Side-chain replacements in a minibinder against a DUF488 protein

The target is a DUF488 domain-containing protein from Micrococcales.

Target sequence: MIGIGYEGLSVDQLVARLQADGVEVLVDVRMTPLSRKPGFSKRALSEALSAAGIRYLHDRRLGNPKDNRAAYADASSDAGATARARYREIISSGDGAAAVRDLAALAEERAVAVLCFEADQAHCHREQVIAAVAGSAVLV

Starting binder sequence: QFPLSDAQIEYLFSVVRRKMSPRQARRFERRFRRIVRLKRRGRRPPPVPEFLDGIDQDGLEDALEEAFDDEDQEAFIDFLD

In silico complex, binder last:
Amino acid sequence: MIGIGYEGLSVDQLVARLQADGVEVLVDVRMTPLSRKPGFSKRALSEALSAAGIRYLHDRRLGNPKDNRAAYADASSDAGATARARYREIISSGDGAAAVRDLAALAEERAVAVLCFEADQAHCHREQVIAAVAGSAVLV
Amino acid sequence: QFPLSDAQIEYLFSVVRRKMSPRQARRFERRFRRIVRLKRRGRRPPPVPEFLDGIDQDGLEDALEEAFDDEDQEAFIDFLD
Repeated sequence: MIGIGYEGLSVDQLVARLQADGVEVLVDVRMTPLSRKPGFSKRALSEALSAAGIRYLHDRRLGNPKDNRAAYADASSDAGATARARYREIISSGDGAAAVRDLAALAEERAVAVLCFEADQAHCHREQVIAAVAGSAVLV
Repeated sequence: QFPLSDAQIEYLFSVVRRKMSPRQARRFERRFRRIVRLKRRGRRPPPVPEFLDGIDQDGLEDALEEAFDDEDQEAFIDFLD
């Protein structure tokens, strides 16, 4: 399972990267999948991916609350550490943990990418989603 | 189905008026009412980038978080898009 950010990409460039990596399913982990960038709001993105044979899913349970996003830009700061700890709590219980399990099960059967905005994965909550799936205890 | 009721729309507008400047709030209200009218007539709304052009998106996200729980926020996004 890989991560991708659409910062600096057109929809065509995103699709080309997903196809090059053999991605079958894109999981959108944005809290609010609306964008001024053409093609990146929920419906338009889903349609472009479908035209390329890639399934689109949006899972708001894996979103990062708006007031928790800005501190991600500084990975080494105390504020950045606090924001990352808060997000870890969100995905460690309740609906967030269920979303991680669902994503892990999907990734066992399909080539999955997780999408958010930031080009640098270290500045986005998607890094923690990927780590949580890798650390998930999936029953075999 | 979870359609947006007139009461939910008016409540969202009341919150938007607190989160945005008066000019921004009026712009949002006009554009959103247009989408409601188009959808009620079975017409396709404008693309989201056109809707968001010149809209205070930070204020909109703040208003959604105050006005709606997670399920209603998802319904708003699906309605707008």

All structures and binding outcomes here are computed predictions that only experiments could confirm.

Problem 1. In the starting binder, E61 in helix 4 touches target T32 and K66 and forms a salt bridge with R69, while L80 in helix 5 rests on target L34. Does E61->D/L80->V cost any binding?

Solution. No, predicted binding holds, and the starting design remains the incumbent, the best so far. D61 loses target T32 but keeps K66 and the R69 salt bridge, and V80 still reaches L34. Preserving charge and hydrophobic character probably makes the shortening tolerable.

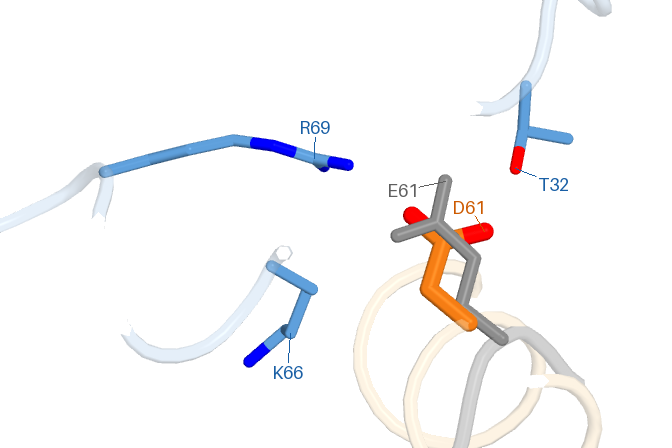
E61->D with target T32, K66 and R69, showing the old side chain in gray, the new one in orange and target residues in blue. Dashes in these pictures mark polar contacts in a single prediction; only those that persist from model to model count as bonds in the text.

Problem 2. The backbone of binder loop residue I55 hydrogen bonds to target R36, and E61 pairs with target R69. Does I55->V/E61->R sacrifice binding strength?

Solution. Yes, predicted strength is sacrificed. The variant cannot be placed reliably on the target. Arginine may be repelled by target K66 and R69, but this trial does not separate the two replacements.

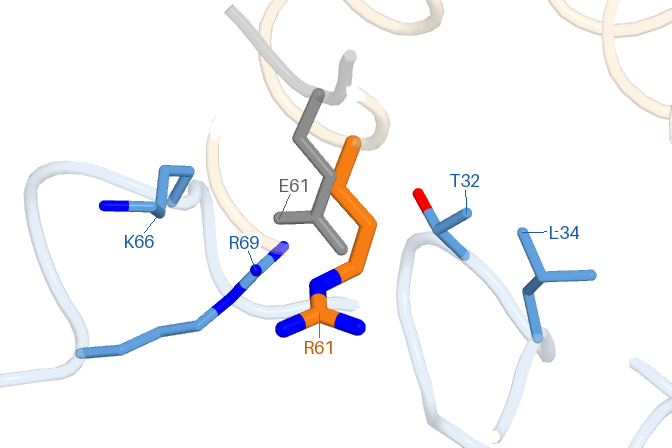
E61->R with target T32, L34, K66 and R69.

Problem 3. Binder L52 in helix 3 lies against target L34, S35 and R36, with a backbone hydrogen bond to R36. Characterise the effect of L52->T on binding.

Solution. Very unfavourable: predicted binding suffers greatly, and no dependable bound arrangement emerges. Threonine is shorter and more polar than leucine, so it probably cannot cover this target loop.

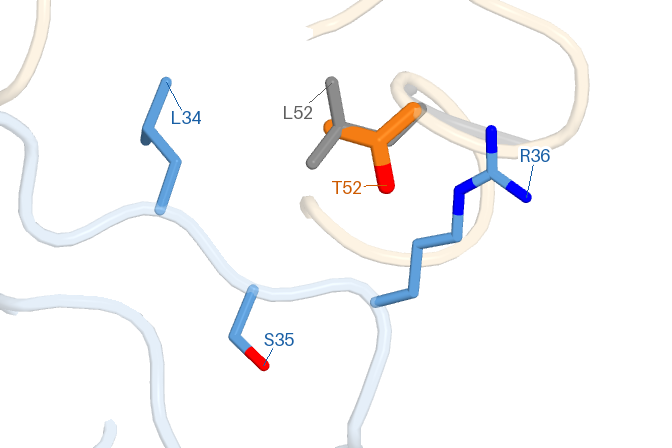
L52->T with target L34, S35 and R36.

Problem 4. Binder Q8 in helix 1 has no lasting contact with the target. Any binding penalty from Q8->E?

Solution. None is predicted, and no bonus either, so the incumbent stays. E8 also lies away from the target, which likely explains why the added charge matters little.

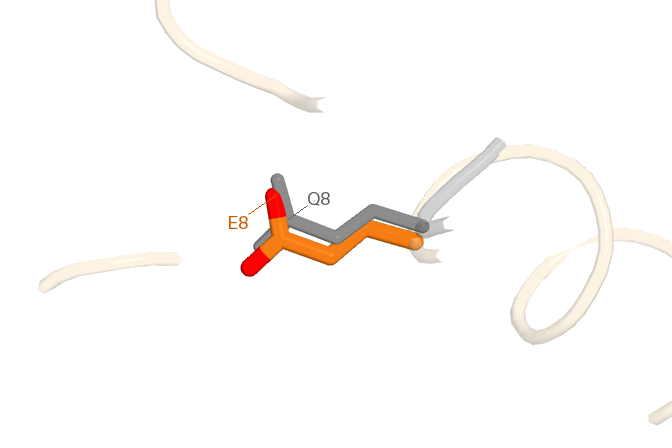
Q8->E, with no target residue near enough to draw.

Problem 5. Binder E61 sits against target T32 and K66 and pairs with R69. Describe how the E61->I variant binds compared with the incumbent.

Solution. It is predicted to bind more weakly, and its placement is uncertain. Isoleucine cannot form a salt bridge. Together with the aspartate and arginine variants, this suggests that position 61 needs a negative charge.

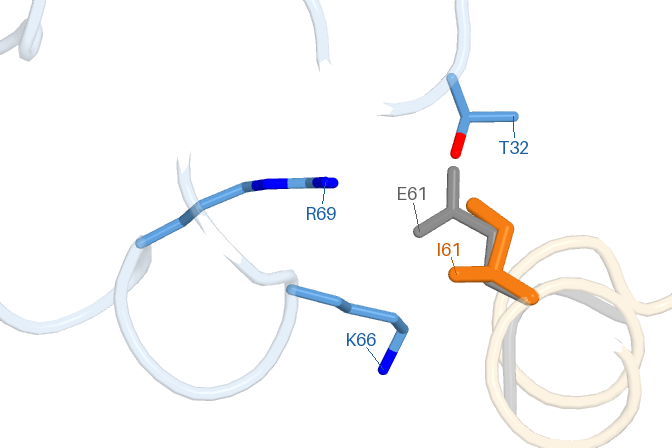
E61->I with target T32, K66 and R69.

Problem 6. Binder I55 holds target R36 through a backbone hydrogen bond. What is the likely effect of I55->D?

Solution. Likely a loss in binding. The modelled complex is too uncertain to give contacts. An acid near an arginine looks attractive, but aspartate may change the shape of the binder loop that presents the backbone.

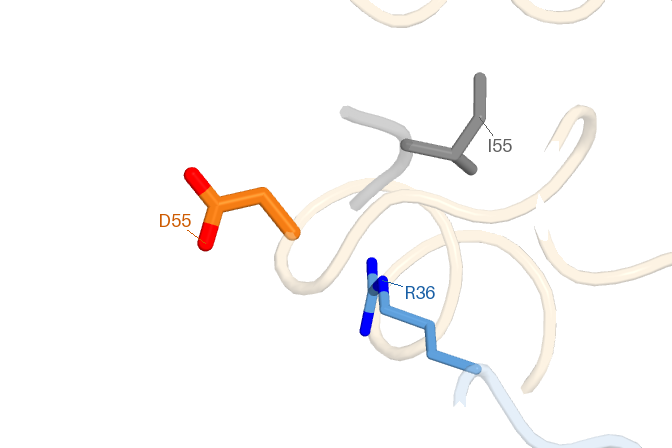
I55->D with target R36, the variant being laid onto the incumbent's pose.

Problem 7. Binder V48 in helix 3 touches target L34 and S41, and D62 in helix 4 forms a salt bridge with target K66. Does V48->W/D62->N cost anything in binding?

Solution. No cost is predicted; binding holds and the incumbent stays. W48 touches the same target residues, and N62 meets K66 without the salt bridge. Binder D58 now pairs with that lysine and E65 reaches target P65 and K66, perhaps offsetting the contacts that L52 loses with target L34 and D81 with target K42.

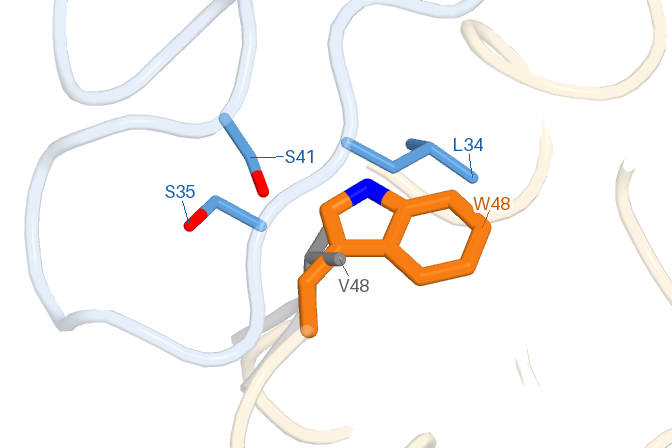
V48->W with target L34, S35 and S41.

Problem 8. Binder V48 and L80 both lean on target L34, and V48 also meets S41. Does V48->I/L80->V sacrifice binding strength?

Solution. No, predicted strength improves, and this variant becomes the incumbent. I48 keeps both partners, while V80 only grazes target L34. Binder P49 gains target P38, and D81 loses its packing against target K42. Isoleucine may fill the space beside L34 better, but neither replacement is tested alone, so the credit belongs to the pair.

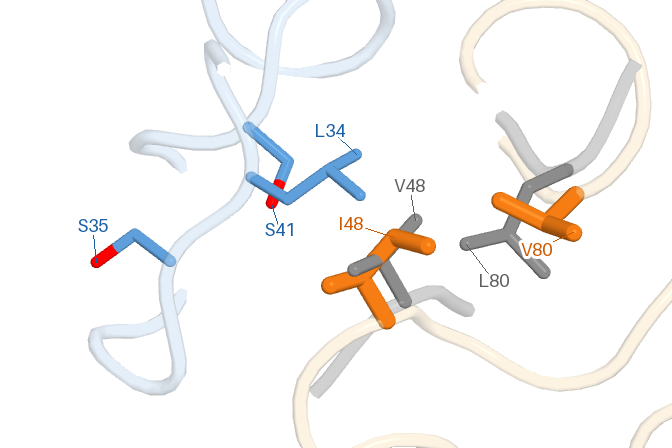
V48->I/L80->V with target L34, S35 and S41.

Problem 9. Binder D62 lies against target K66 and pairs with its charge. Characterise the effect of D62->T on binding.

Solution. Favourable: predicted binding improves, and T62 is carried forward. It hardly contacts K66, but binder E65 now lies against target P65 and K66 and forms a salt bridge with R69. Helix 4 may settle in a way that engages E65, outweighing the loss of P49's contact with target P38 and of a hydrogen bond from E61 to target T32.

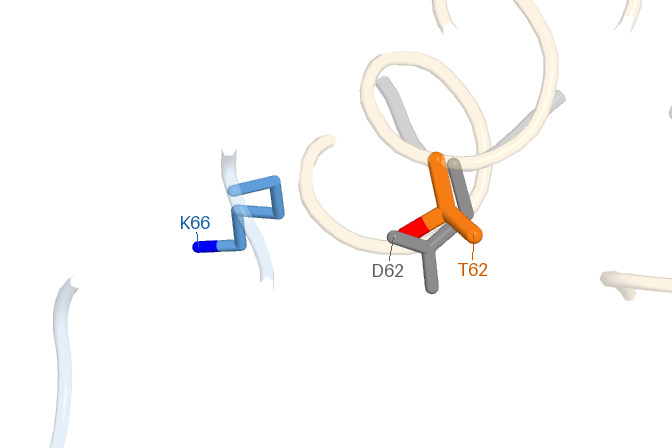
D62->T with target K66.

Problem 10. In the new incumbent, L52 still spans target L34, S35 and R36. Any binding penalty from L52->T in this setting?

Solution. Yes, a large predicted penalty. T52 retains only a faint contact with target R36. The improvements elsewhere apparently cannot make up for losing leucine's packing and the backbone hydrogen bond.

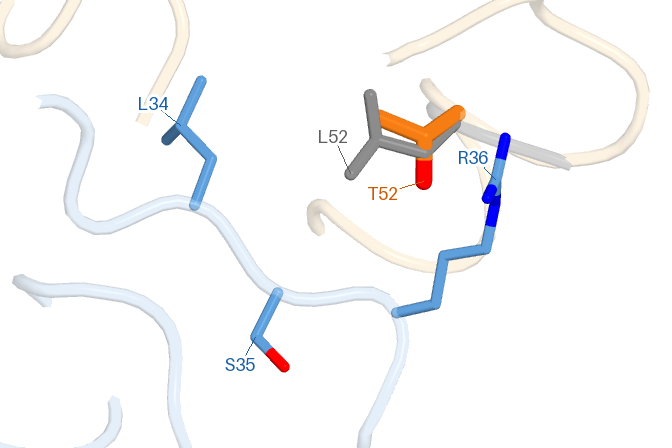
L52->T with target L34, S35 and R36.

Problem 11. Binder D72 in helix 5 makes no consistent target contact. Describe how the D72->Q variant binds compared with the incumbent.

Solution. It is predicted to bind more tightly and becomes the incumbent. Q72 has no regular partner either, though binder E65 gains target M31 and D81 gains target L34. Direct contacts do not explain the result; removing a charge from an acid-rich helix may help indirectly.

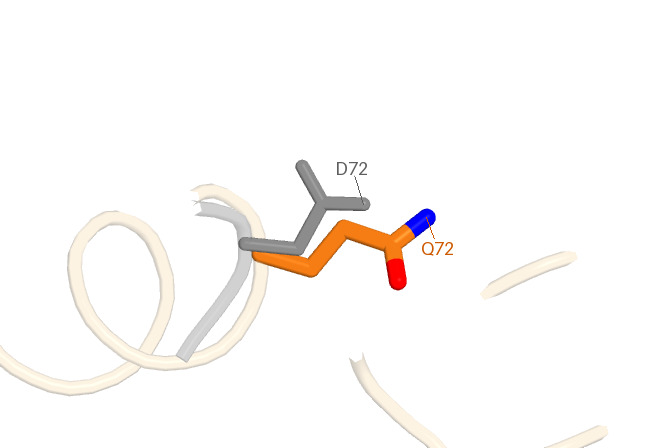
D72->Q, with no target residue near enough to draw.

Problem 12. Binder P49 in helix 3 rests against target R36. What is the likely effect of P49->L?

Solution. Likely no real change in computed binding, so proline stays. L49 reaches target P38 as well as R36, but R36 loses its packing with binder L52 and its hydrogen bond with Q57. The salt bridge to target R60 passes from binder D70 to E74. Gains and losses seem to cancel.

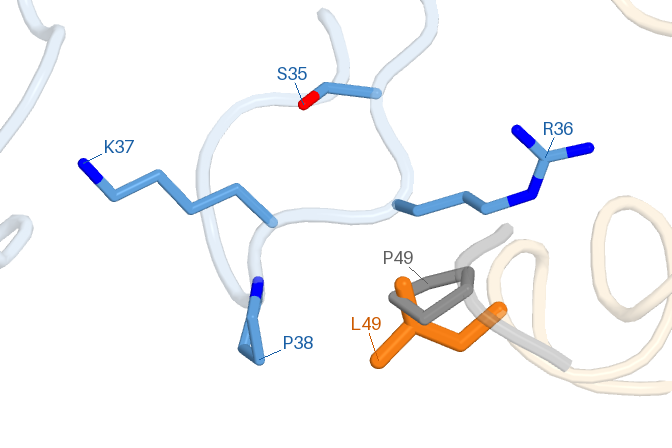
P49->L with target S35, R36, K37 and P38.

Problem 13. Binder loop residue D56 only brushes target R36. Does D56->L cost any binding?

Solution. Yes, a great deal of predicted binding is lost. L56 brushes R36 just as lightly, and binder E65 loses target M31, which hardly explains so large a drop. Aspartate often stabilises turns and helix starts, and it may do so here, just before helix 4.

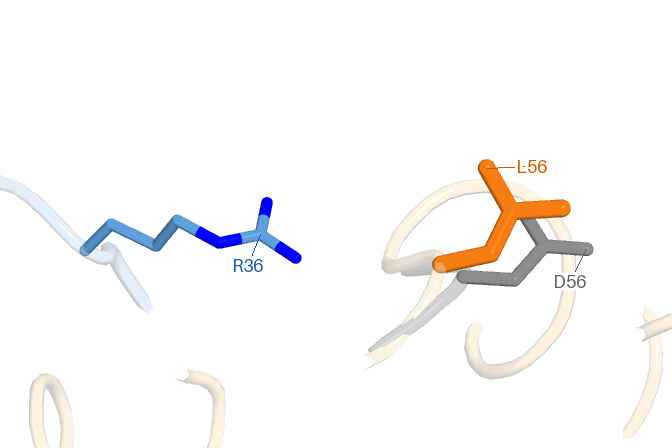
D56->L with target R36.

Problem 14. Binder P49 touches target R36, and Q57 in helix 4 hydrogen bonds to R36 and to the backbone of target L34. Does P49->V/Q57->D sacrifice binding strength?

Solution. Yes, modelled strength falls. V49 still touches R36 and D57 forms a salt bridge with it, but the bond to the L34 backbone disappears, as does binder L52's backbone bond to R36. A charge pair may be a poor substitute for this network, although neither replacement can be blamed alone.

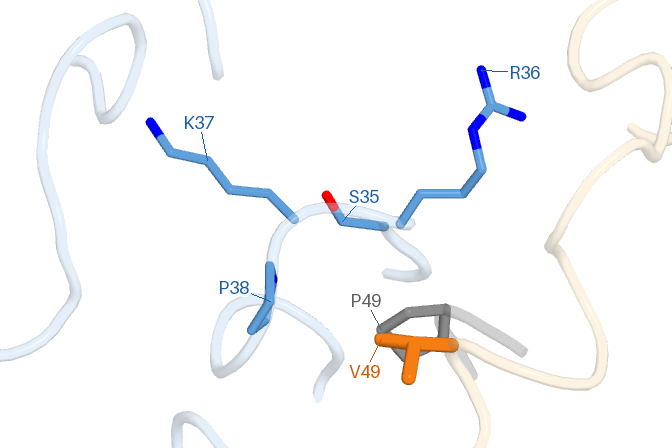
P49->V with target S35, R36, K37 and P38.

Problem 15. Binder L52 covers target L34, S35 and R36, and D58 in helix 4 has a salt bridge with target K66. Characterise the effect of L52->I/D58->N on binding.

Solution. Unfavourable: predicted binding suffers. I52 keeps S35 and R36, but both it and binder I77 lose target L34. N58 holds K66 by a hydrogen bond in place of the salt bridge. Poorer hydrophobic packing, the missing charge or both could be responsible.

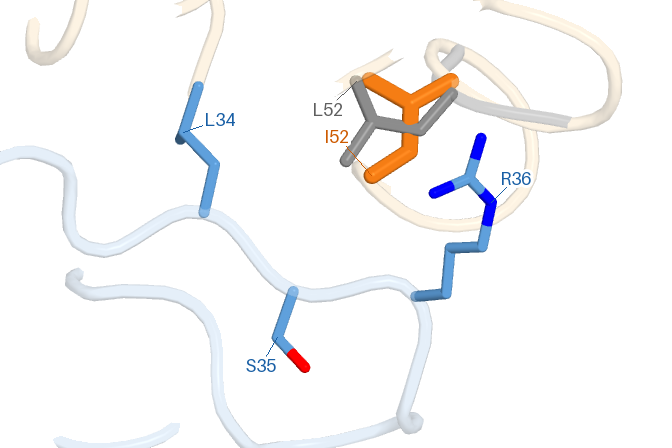
L52->I with target L34, S35 and R36.

Problem 16. Binder E74 in helix 5 lies alongside target R60. Any binding penalty from E74->T?

Solution. None is computed, nor any bonus, and the incumbent stays. T74 makes only glancing contact with target K42 and R60. Binder D78 and D70 already pair with those residues, which probably makes this glutamate dispensable.

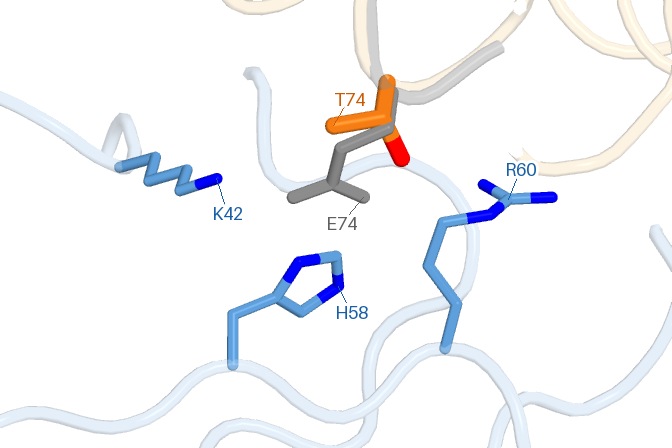
E74->T with target K42, H58 and R60.

Problem 17. Binder L52 contacts target L34, S35 and R36. Describe how the L52->K variant binds compared with the incumbent.

Solution. It is expected to bind far more weakly, and it finds no convincing position on the target. Lysine would bring a positive charge beside hydrophobic L34 and positive R36, and probably suits neither.

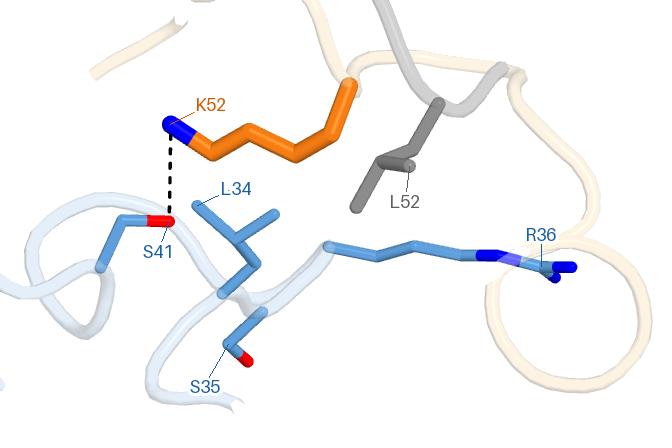
L52->K with target L34, S35, R36 and S41.

Problem 18. Binder E65 in helix 4 touches target M31, P65 and K66, hydrogen bonds to the K66 backbone and pairs with R69. What is the likely effect of E65->D?

Solution. Likely a loss in computed binding. D65 gives up those contacts for a salt bridge with target R60. The charge is unchanged, so glutamate's extra reach appears to be what matters.

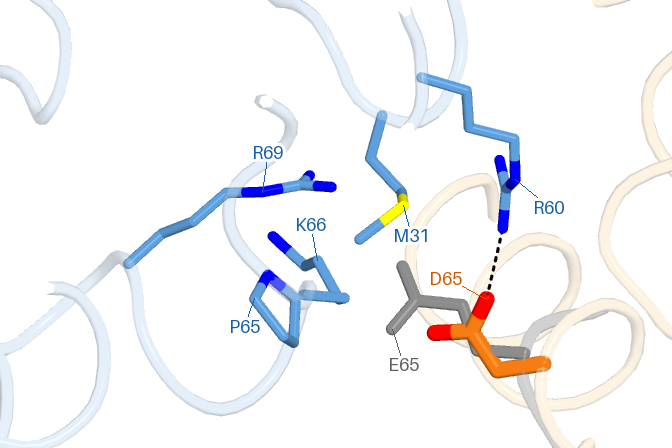
E65->D with target M31, R60, P65, K66 and R69.

The best design overall is the incumbent from trial 11, carrying V48->I/D62->T/D72->Q/L80->V. It is predicted to bind far better than the start, with a confidently modelled interface.

Final sequence: QFPLSDAQIEYLFSVVRRKMSPRQARRFERRFRRIVRLKRRGRRPPPIPEFLDGIDQDGLETALEEAFDDEQQEAFIDFVD

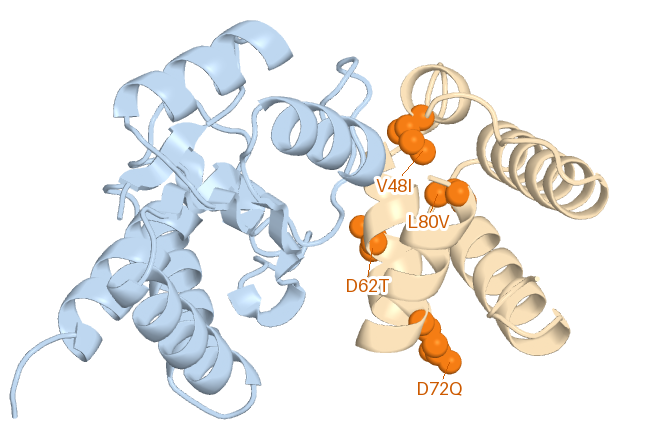
The final complex, with the target in pale blue, the binder in pale orange and side chains that differ from the start as orange spheres.

The predictions favour a binder that surrounds target L34 with hydrophobic side chains, here I48, L52 and I77. Leucine at 52 is the clearest preference, since threonine and lysine are both heavily penalised. Position 48 appears to accept several hydrophobic sizes, with isoleucine favoured in combination with V80. Next to this patch, target R36 is held by binder Q57 and the backbones of L52 and I55. Aspartate at 55 and leucine at 56 are best avoided, probably because the shape of this loop matters.

Toward the target's basic residues, the predictions favour well-placed acids: a negative charge at binder position 61 and the full length of glutamate at 65, both facing target K66 and R69. Binder D58, D70 and D78 also form modelled salt bridges, though none is tested alone. More acid is not always better, as neutral T62 and Q72 each improve predicted binding. The changes to avoid are those that uncover target L34, disturb the hydrogen bonds around R36 or take an acid out of reach of R69.